Changing a nanobody against an OmpR/PhoB-type domain

The target is an OmpR/PhoB-type domain-containing protein from Eubacteriales, and the sequence here may be just one domain of it. The site spans its N-terminal strand, the helix and loop that follow, and a few residues from later in the chain.

Target sequence: MGEEKIPLTKSEYEISELLALNHGQVFSKEKIFESVFGYERESDSSAITEHVKNIRAKFARYGKKNIQTVWGIGYKWE

Starting nanobody, 121 residues: QVQLVESGGGLVQAGGSLRLSCAASGFTYPPINYHWYRQAPGKEREWVAAIVTRDGSTHYADSVKGRFTISRDNAKNTVYLQMNSLKPEDTAVYYCNVNTMSSSREYLSYWGQGTQVTVSA

Folding the sequences together gives this model.
């Protein structure tokens, strides 16, 4: 039996949690930003792309591809 | 001490059915989703199906849609994969994968030892 631990930053954790708890639901960058950051003034929805890239890199170390791009729409957990 | 016990694999002719089980216990953090993965010799591990604990929704890889059904018995903490209309290309070791999120900002992923499914032509 195997166990994998993937440590995440606060932002990565919250994005991963949003997507994983809503498995299969497609979220736009804007929707993810609103859901996770809300009223944070120092960033905008473009930061979501970089966070998703970093989450993907961490998960890929364990052969996991849970975050999927739905081209032209956004991201989902699979 | 997380425990995942897989069962139900075996040898079956093409067109036949098998039901895989995964009994899960010992989690510190409640599971958020359950997955089945499979791995054929010489190939990368492939996602097959998922069930989400919060709303019970199910999701499938295109290669198995309409033939496989994932389900969960909450009372027994057991996840099932009903595999119908089996094809030789479904031959693989099937793994139960259970995922949690810890209070320490960790995604925790647990894997069983796998159960062999062999589909003869």
């Amino acid at each position: 039996m195997g166990e994998e631990k993937i440590p995440l930053t606060k932002s990565e954790y919250e994005i991963s949690e949003l997507l994983a708890l809503n498995h299969g639901q497609v979220f736009s960058k804007e929707k993810i930003f609103e859901s996770v950051f809300g009223y944070e003034r120092e960033s905008d929805s473009s930061a979501i792309t970089e966070h998703v890239k970093n989450i993907r890199a961490k998960f890929a170390r364990y052969g996991k591809k849970n975050i999927q791009t739905v081209w032209g729409i956004g991201y989902k957990w699979e | 001490q997380v425990q995942l016990v897989e069962s139900g694999g075996g040898l079956v002719q093409a067109g036949g059915s098998l039901r895989l089980s995964c009994a899960a216990s010992g989690f510190t953090y409640p599971p958020i989703n359950y997955h089945w993965y499979r791995q054929a010799p010489g190939k990368e591990r492939e996602w097959v199906a998922a069930i989400v604990t919060r709303d019970g929704s199910t999701h499938y890889a295109d290669s198995v849609k309409g033939r496989f059904t994932i389900s969960r018995d909450n009372a027994k903490n057991t996840v099932y994969l009903q595999m119908n209309s089996l094809k030789p290309e479904d031959t693989a070791v099937y793994y139960c994968n259970v995922n949690t999120m810890s209070s320490s900002r960790e995604y925790l992923s647990y894997w069983g030892q796998g159960t062999q499914v062999t589909v003869s032509a």

Numbering runs sequentially along each chain and follows no antibody scheme. All structures and binding effects here are computed, not measured, and may be mistaken.

At the outset, the binder's CDR3 lies along the target's strand, making backbone hydrogen bonds with E4, I6 and L8, and reaches the helix around target Y13. CDR1 and CDR2 meet target L21 and H23. Each design is made from the running best and compared with it, beginning with the starting nanobody.

Is E106Y a change I'd regret ordering? No, it improves predicted binding. The glutamate in CDR3 only grazes target K5, I6, P7 and Y13, whereas tyrosine packs against K5 and P7. A flat ring probably suits the proline and the hydrocarbon stem of the lysine better than a carboxylate does. This design becomes the running best.

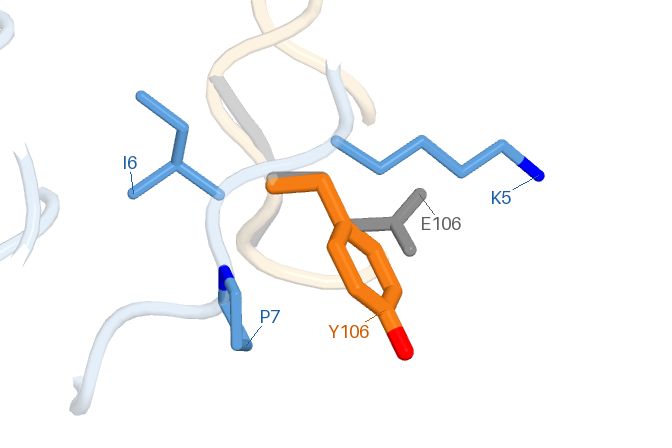
E106Y beside target K5, I6 and P7, with the old side chain in gray, the new one in orange and target residues in blue. Dashes in these pictures mark polar contacts in a single prediction; the text follows the consensus of the predictions, so the two can differ.

Suppose Y107Q + Y110W were introduced into the binder. What would happen? Predicted binding would weaken sharply. In CDR3, Y107 rests against target I6, F59 and W77, and Y110 against target E3. The new design has no reliable placement on the target. Losing a ring from that hydrophobic cluster is a plausible cause, but the two changes cannot be separated, and neither is kept.

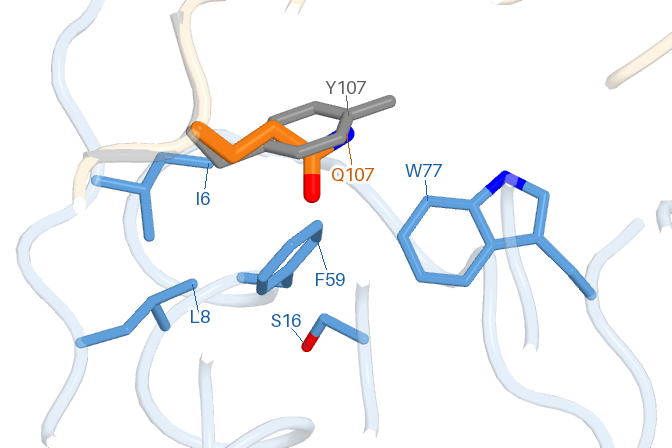
Y107Q with target I6, L8, S16, F59 and W77.

What does M101V do to the strength of the complex? It greatly weakens it in the prediction. This CDR3 methionine lies against Y13, S16 and E17 on the target's helix, and with valine no dependable binding arrangement emerges. A short, branched side chain probably cannot cover the same surface. Methionine stays.

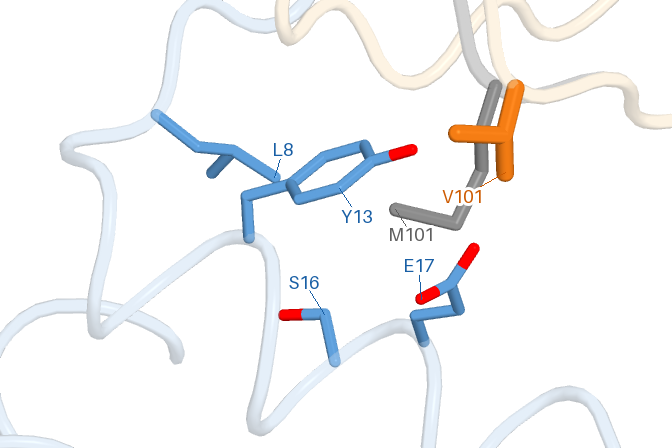
M101V with target L8, Y13, S16 and E17.

Would I regret ordering Y110R? Probably, since predicted binding gets much worse. Arginine keeps the tyrosine's contact with target E3 and adds target G2. Elsewhere, binder Y107 gains packing against target K64, while framework W47 loses target E78. These contacts do not explain so large a drop, though they show that placing a positive charge beside a glutamate need not help. Y110 remains.

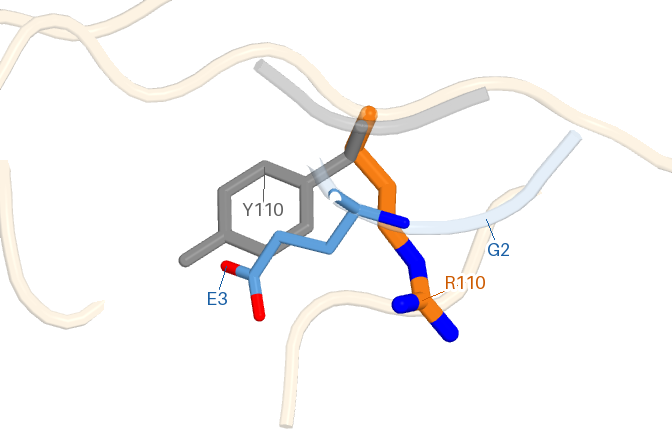
Y110R next to target G2 and E3.

If R105G were introduced, how would binding respond? It is predicted to fall steeply. The backbone hydrogen bond from this CDR3 position to target L8 survives, but the arginine's packing against target K10 and Y13 disappears. The long side chain seems to supply useful contact surface, and glycine may also loosen the loop. The running best keeps R105.

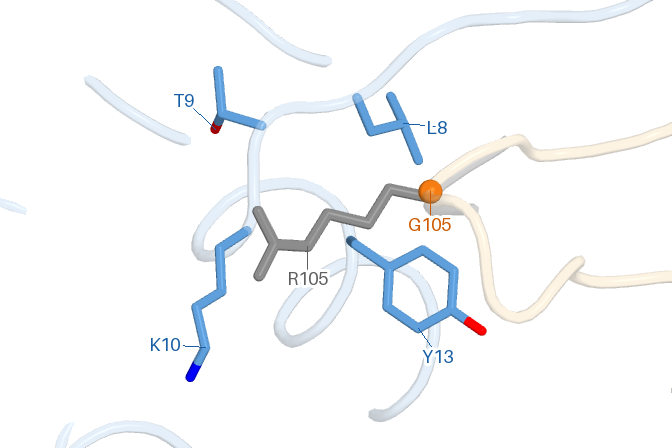
R105G with target L8, T9, K10 and Y13.

What does H59E + N97W do to the complex? It makes it far weaker in the model. Binder H59, in CDR2, packs against target H23 and hydrogen-bonds to its backbone, while N97, at the base of CDR3, only brushes target K64. The pair leaves the binder without a trustworthy position. Glutamate may be a poor substitute for the ring, or tryptophan may be too bulky, and either could be responsible. Both are dropped.

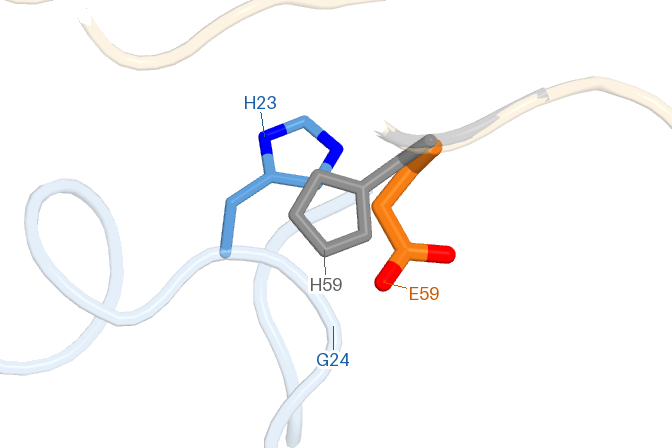
H59E near target H23 and G24, with the variant laid onto the earlier design's pose.

Is S109R an order I'd regret? Probably, as predicted binding is much poorer. This CDR3 serine pairs its backbone with target E4 and hydrogen-bonds to target K64. With arginine, the model cannot settle on a complex. The long, positive side chain may crowd the spot or be repelled by the lysine, so serine stays.

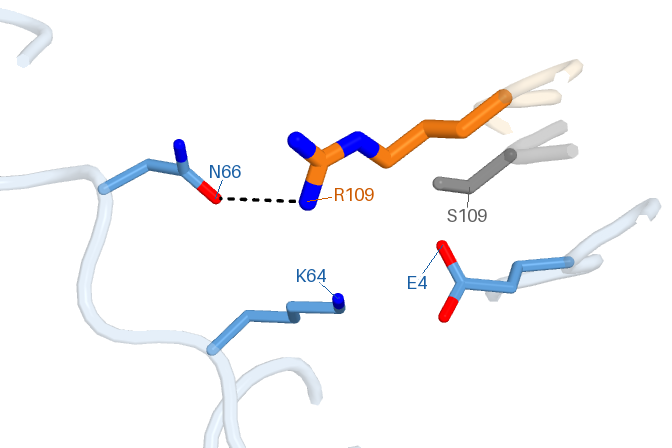
S109R with target E4, K64 and N66.

Suppose the binder carried I32F + M101F. What would happen to its binding? It would likely improve. In CDR1, F32 keeps the isoleucine's contact with target L21 and adds A20. In CDR3, F101 keeps target Y13, S16 and E17 and also reaches A20. Broader nonpolar coverage of the helix seems to outweigh two losses: binder W47 no longer packs against target E78, and binder H59 gives up its hydrogen bond to target H23. This design alone cannot divide the credit, and both changes enter the running best.

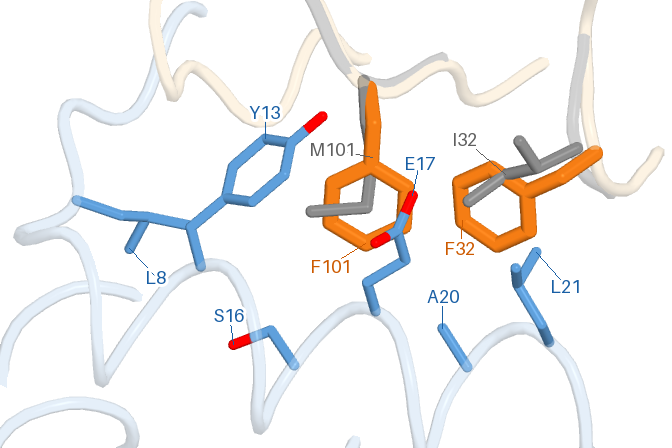
I32F + M101F with target L8, Y13, S16, E17, A20 and L21.

What does N33I do to the strength of the complex? It strengthens it, by prediction. The CDR1 asparagine has only a glancing contact with target W77, while isoleucine packs against target H23. A nonpolar side chain plausibly makes a better partner for that ring. Binder S109 also gains a further hydrogen bond to target E4. I33 joins F32, F101 and Y106 in the running best.

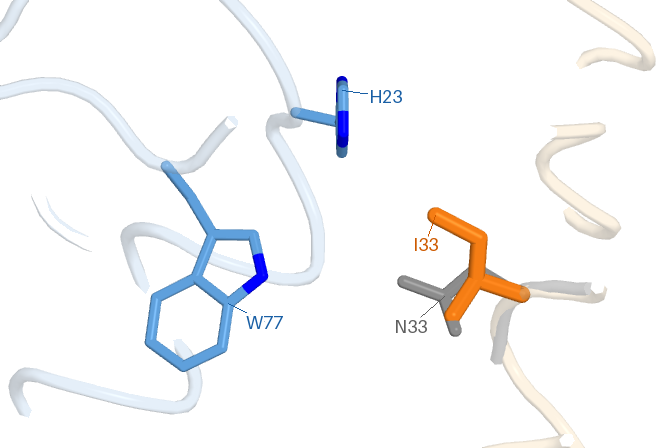
N33I with target H23 and W77.

Would F32L be a regrettable order? Probably, because predicted binding gets worse. Leucine still touches target L21 but misses A20, and binder S109 loses its added hydrogen bond to target E4. Like the original isoleucine, leucine appears to lack the reach to cover both helix residues. F32 is retained.

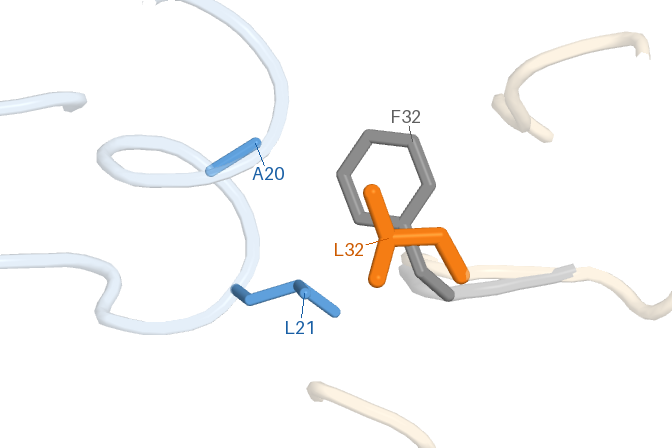
F32L beside target A20 and L21.

Suppose S109N were made. How would binding fare? It is expected to weaken. Asparagine preserves the hydrogen bonds to target E4 but loses the one to target K64, and framework W111 loses its own bond to E4. Taken with the arginine result, this suggests a snug polar spot where the small serine can bridge both partners. S109 is kept.

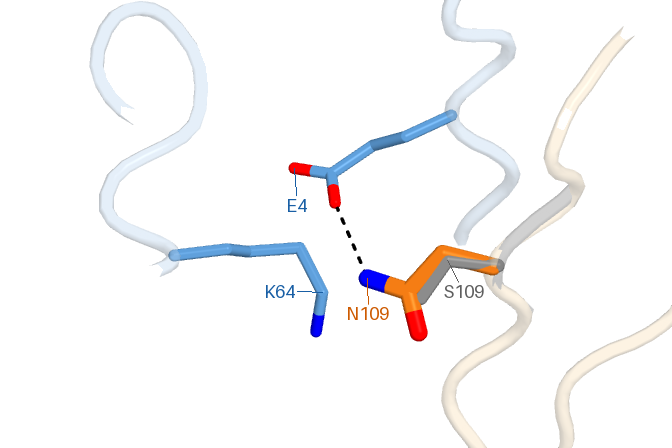
S109N with target E4 and K64.

What effect does Y107R + S109D have on the complex? It weakens it severely in the prediction. In the running best, Y107 packs against target I6, F59, K64 and W77, and S109 links target E4 and K64. No credible bound arrangement is found for the new design. Arginine would bring charge into a largely hydrophobic cluster and aspartate would sit near a glutamate, so either or both may be at fault. Neither is carried forward.

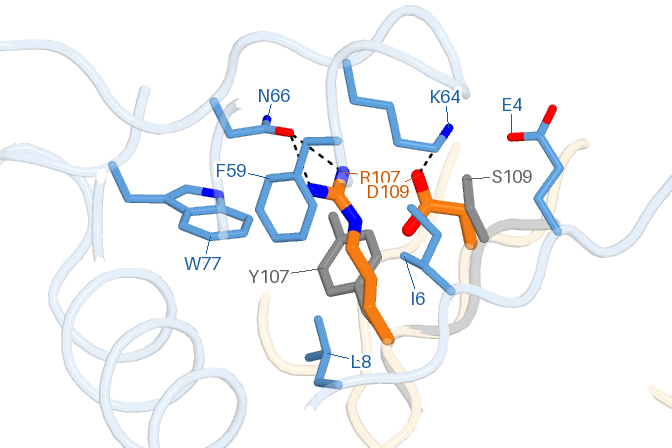
Y107R + S109D with target E4, I6, L8, F59, K64, N66 and W77.

Is S102T + Y107E something I'd regret ordering? Probably, as computed binding is far worse. S102, in CDR3, makes a backbone hydrogen bond to target Y13, and Y107 occupies the cluster around target F59 and W77. With both replaced, the binder's placement becomes uncertain. Burying glutamate there looks more costly than adding threonine's methyl group, but that is an inference from chemistry. The running best is unchanged.

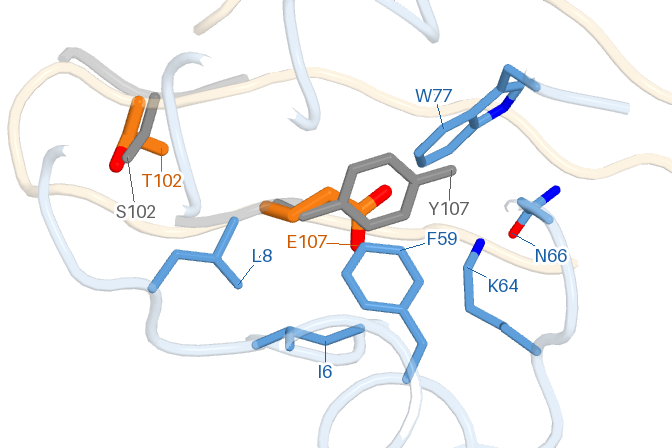
S102T + Y107E, drawn with target I6, L8, F59, K64, N66 and W77.

Suppose F101M restored the original residue at that position. What would happen? Predicted binding would drop a long way. Methionine still lies against target Y13, S16 and E17 but no longer reaches A20. Because F32 remains in place, this comparison shows that F101 contributes in its own right, probably through its broad, rigid ring. Phenylalanine stays.

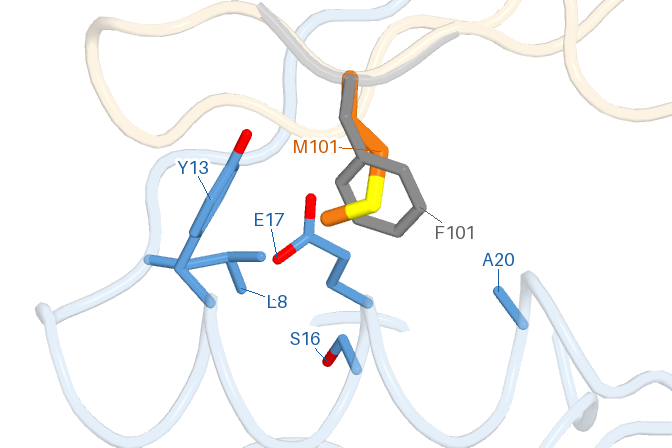
F101M with target L8, Y13, S16, E17 and A20.

What does Y106G do to the strength of the complex? The modelled complex becomes much weaker. The ring's packing against target K5 and P7 gives way to faint contact with K5, I6 and Y13. Binder S104 gains a hydrogen bond to target K5, but binder S109 loses one to target E4. Glycine, like the original glutamate, leaves the strand poorly covered, which probably explains the preference for tyrosine. Y106 is kept.

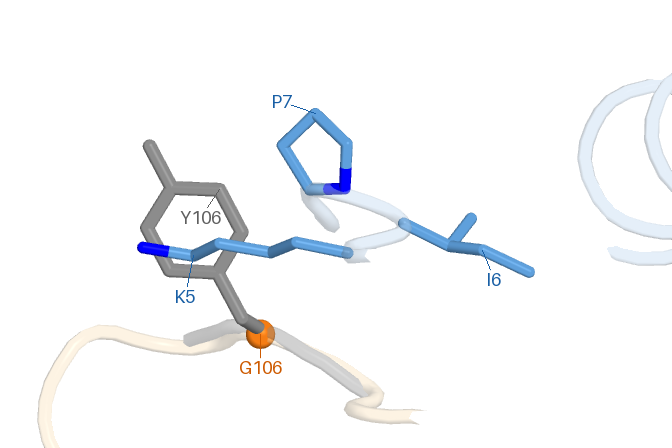
Y106G beside target K5, I6 and P7.

Would I be sorry to have ordered F101L? Probably, for predicted binding is much worse. Leucine holds on to target Y13 and E17 but loses S16 and A20. Valine, methionine and leucine are all nonpolar, so hydrophobicity alone seems insufficient here, and the size and shape of the ring appear to matter. F101 remains.

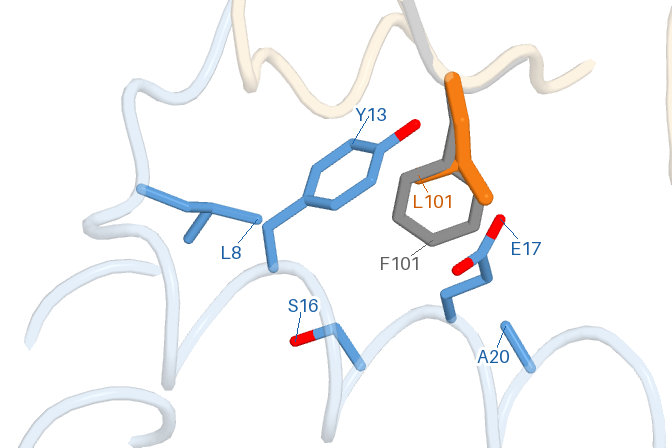
F101L with target L8, Y13, S16, E17 and A20.

If the binder carried Y107H, what would become of its binding? It is predicted to weaken greatly. Histidine keeps the backbone bond to target I6 and the packing against F59 and W77, but stops packing against I6 and K64. Binder S109 also loses a hydrogen bond to target E4, while framework Q113 picks up contact with target M1. The smaller, more polar ring probably underfills the cluster, which fits the poor showing of the paired designs with glutamine, arginine or glutamate here. Tyrosine stays.

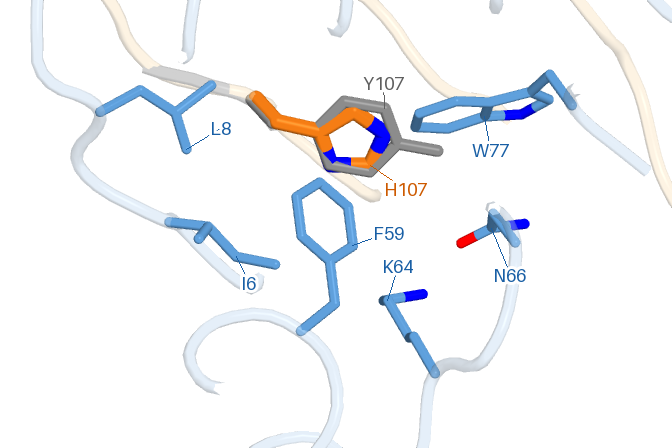
Y107H with target I6, L8, F59, K64, N66 and W77.

The best design overall carries I32F + N33I + M101F + E106Y. Its predicted binding is far better than that of the starting nanobody, though the modelled interface is only moderately confident.

Final sequence: QVQLVESGGGLVQAGGSLRLSCAASGFTYPPFIYHWYRQAPGKEREWVAAIVTRDGSTHYADSVKGRFTISRDNAKNTVYLQMNSLKPEDTAVYYCNVNTFSSSRYYLSYWGQGTQVTVSA

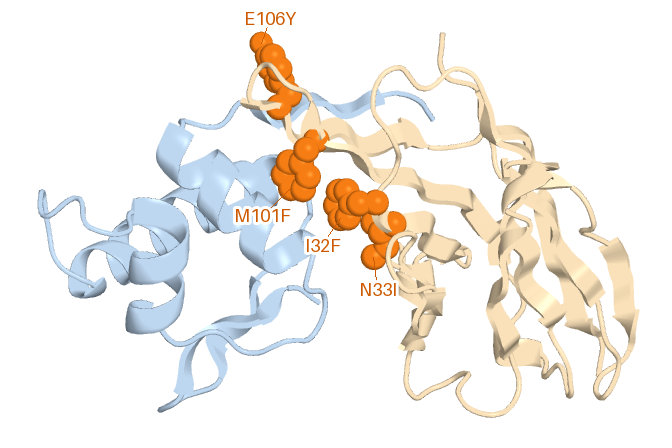
The whole final complex, with the target in pale blue, the binder in pale orange and side chains that differ from the start as orange spheres.

The predictions favor a CDR3 that pairs its backbone with the target's N-terminal strand and lays large side chains around it. That means tyrosine at binder 106 over target K5 and P7, tyrosine at 107 among target I6, F59, K64 and W77, and arginine at 105 against target K10 and Y13. Position 109 does best as a small serine bridging target E4 and K64, and tyrosine is preferred to arginine at 110.

On the target's helix, the predictions favor phenylalanine at both binder 101 and 32, together covering the face from Y13 to L21, with both reaching A20. Isoleucine at 33 joins binder V52 and H59 around target H23. Binder R54 hydrogen-bonds to target L21 and N22 in the final model, though no change tests its importance.

The changes to avoid, by these predictions, are aliphatic replacements for either phenylalanine, glycine at 105 or 106, a smaller or more polar residue at 107, and larger side chains at 109. Nearby opposite charges are an unreliable guide here, and the modelled gains come with fuller packing against the target.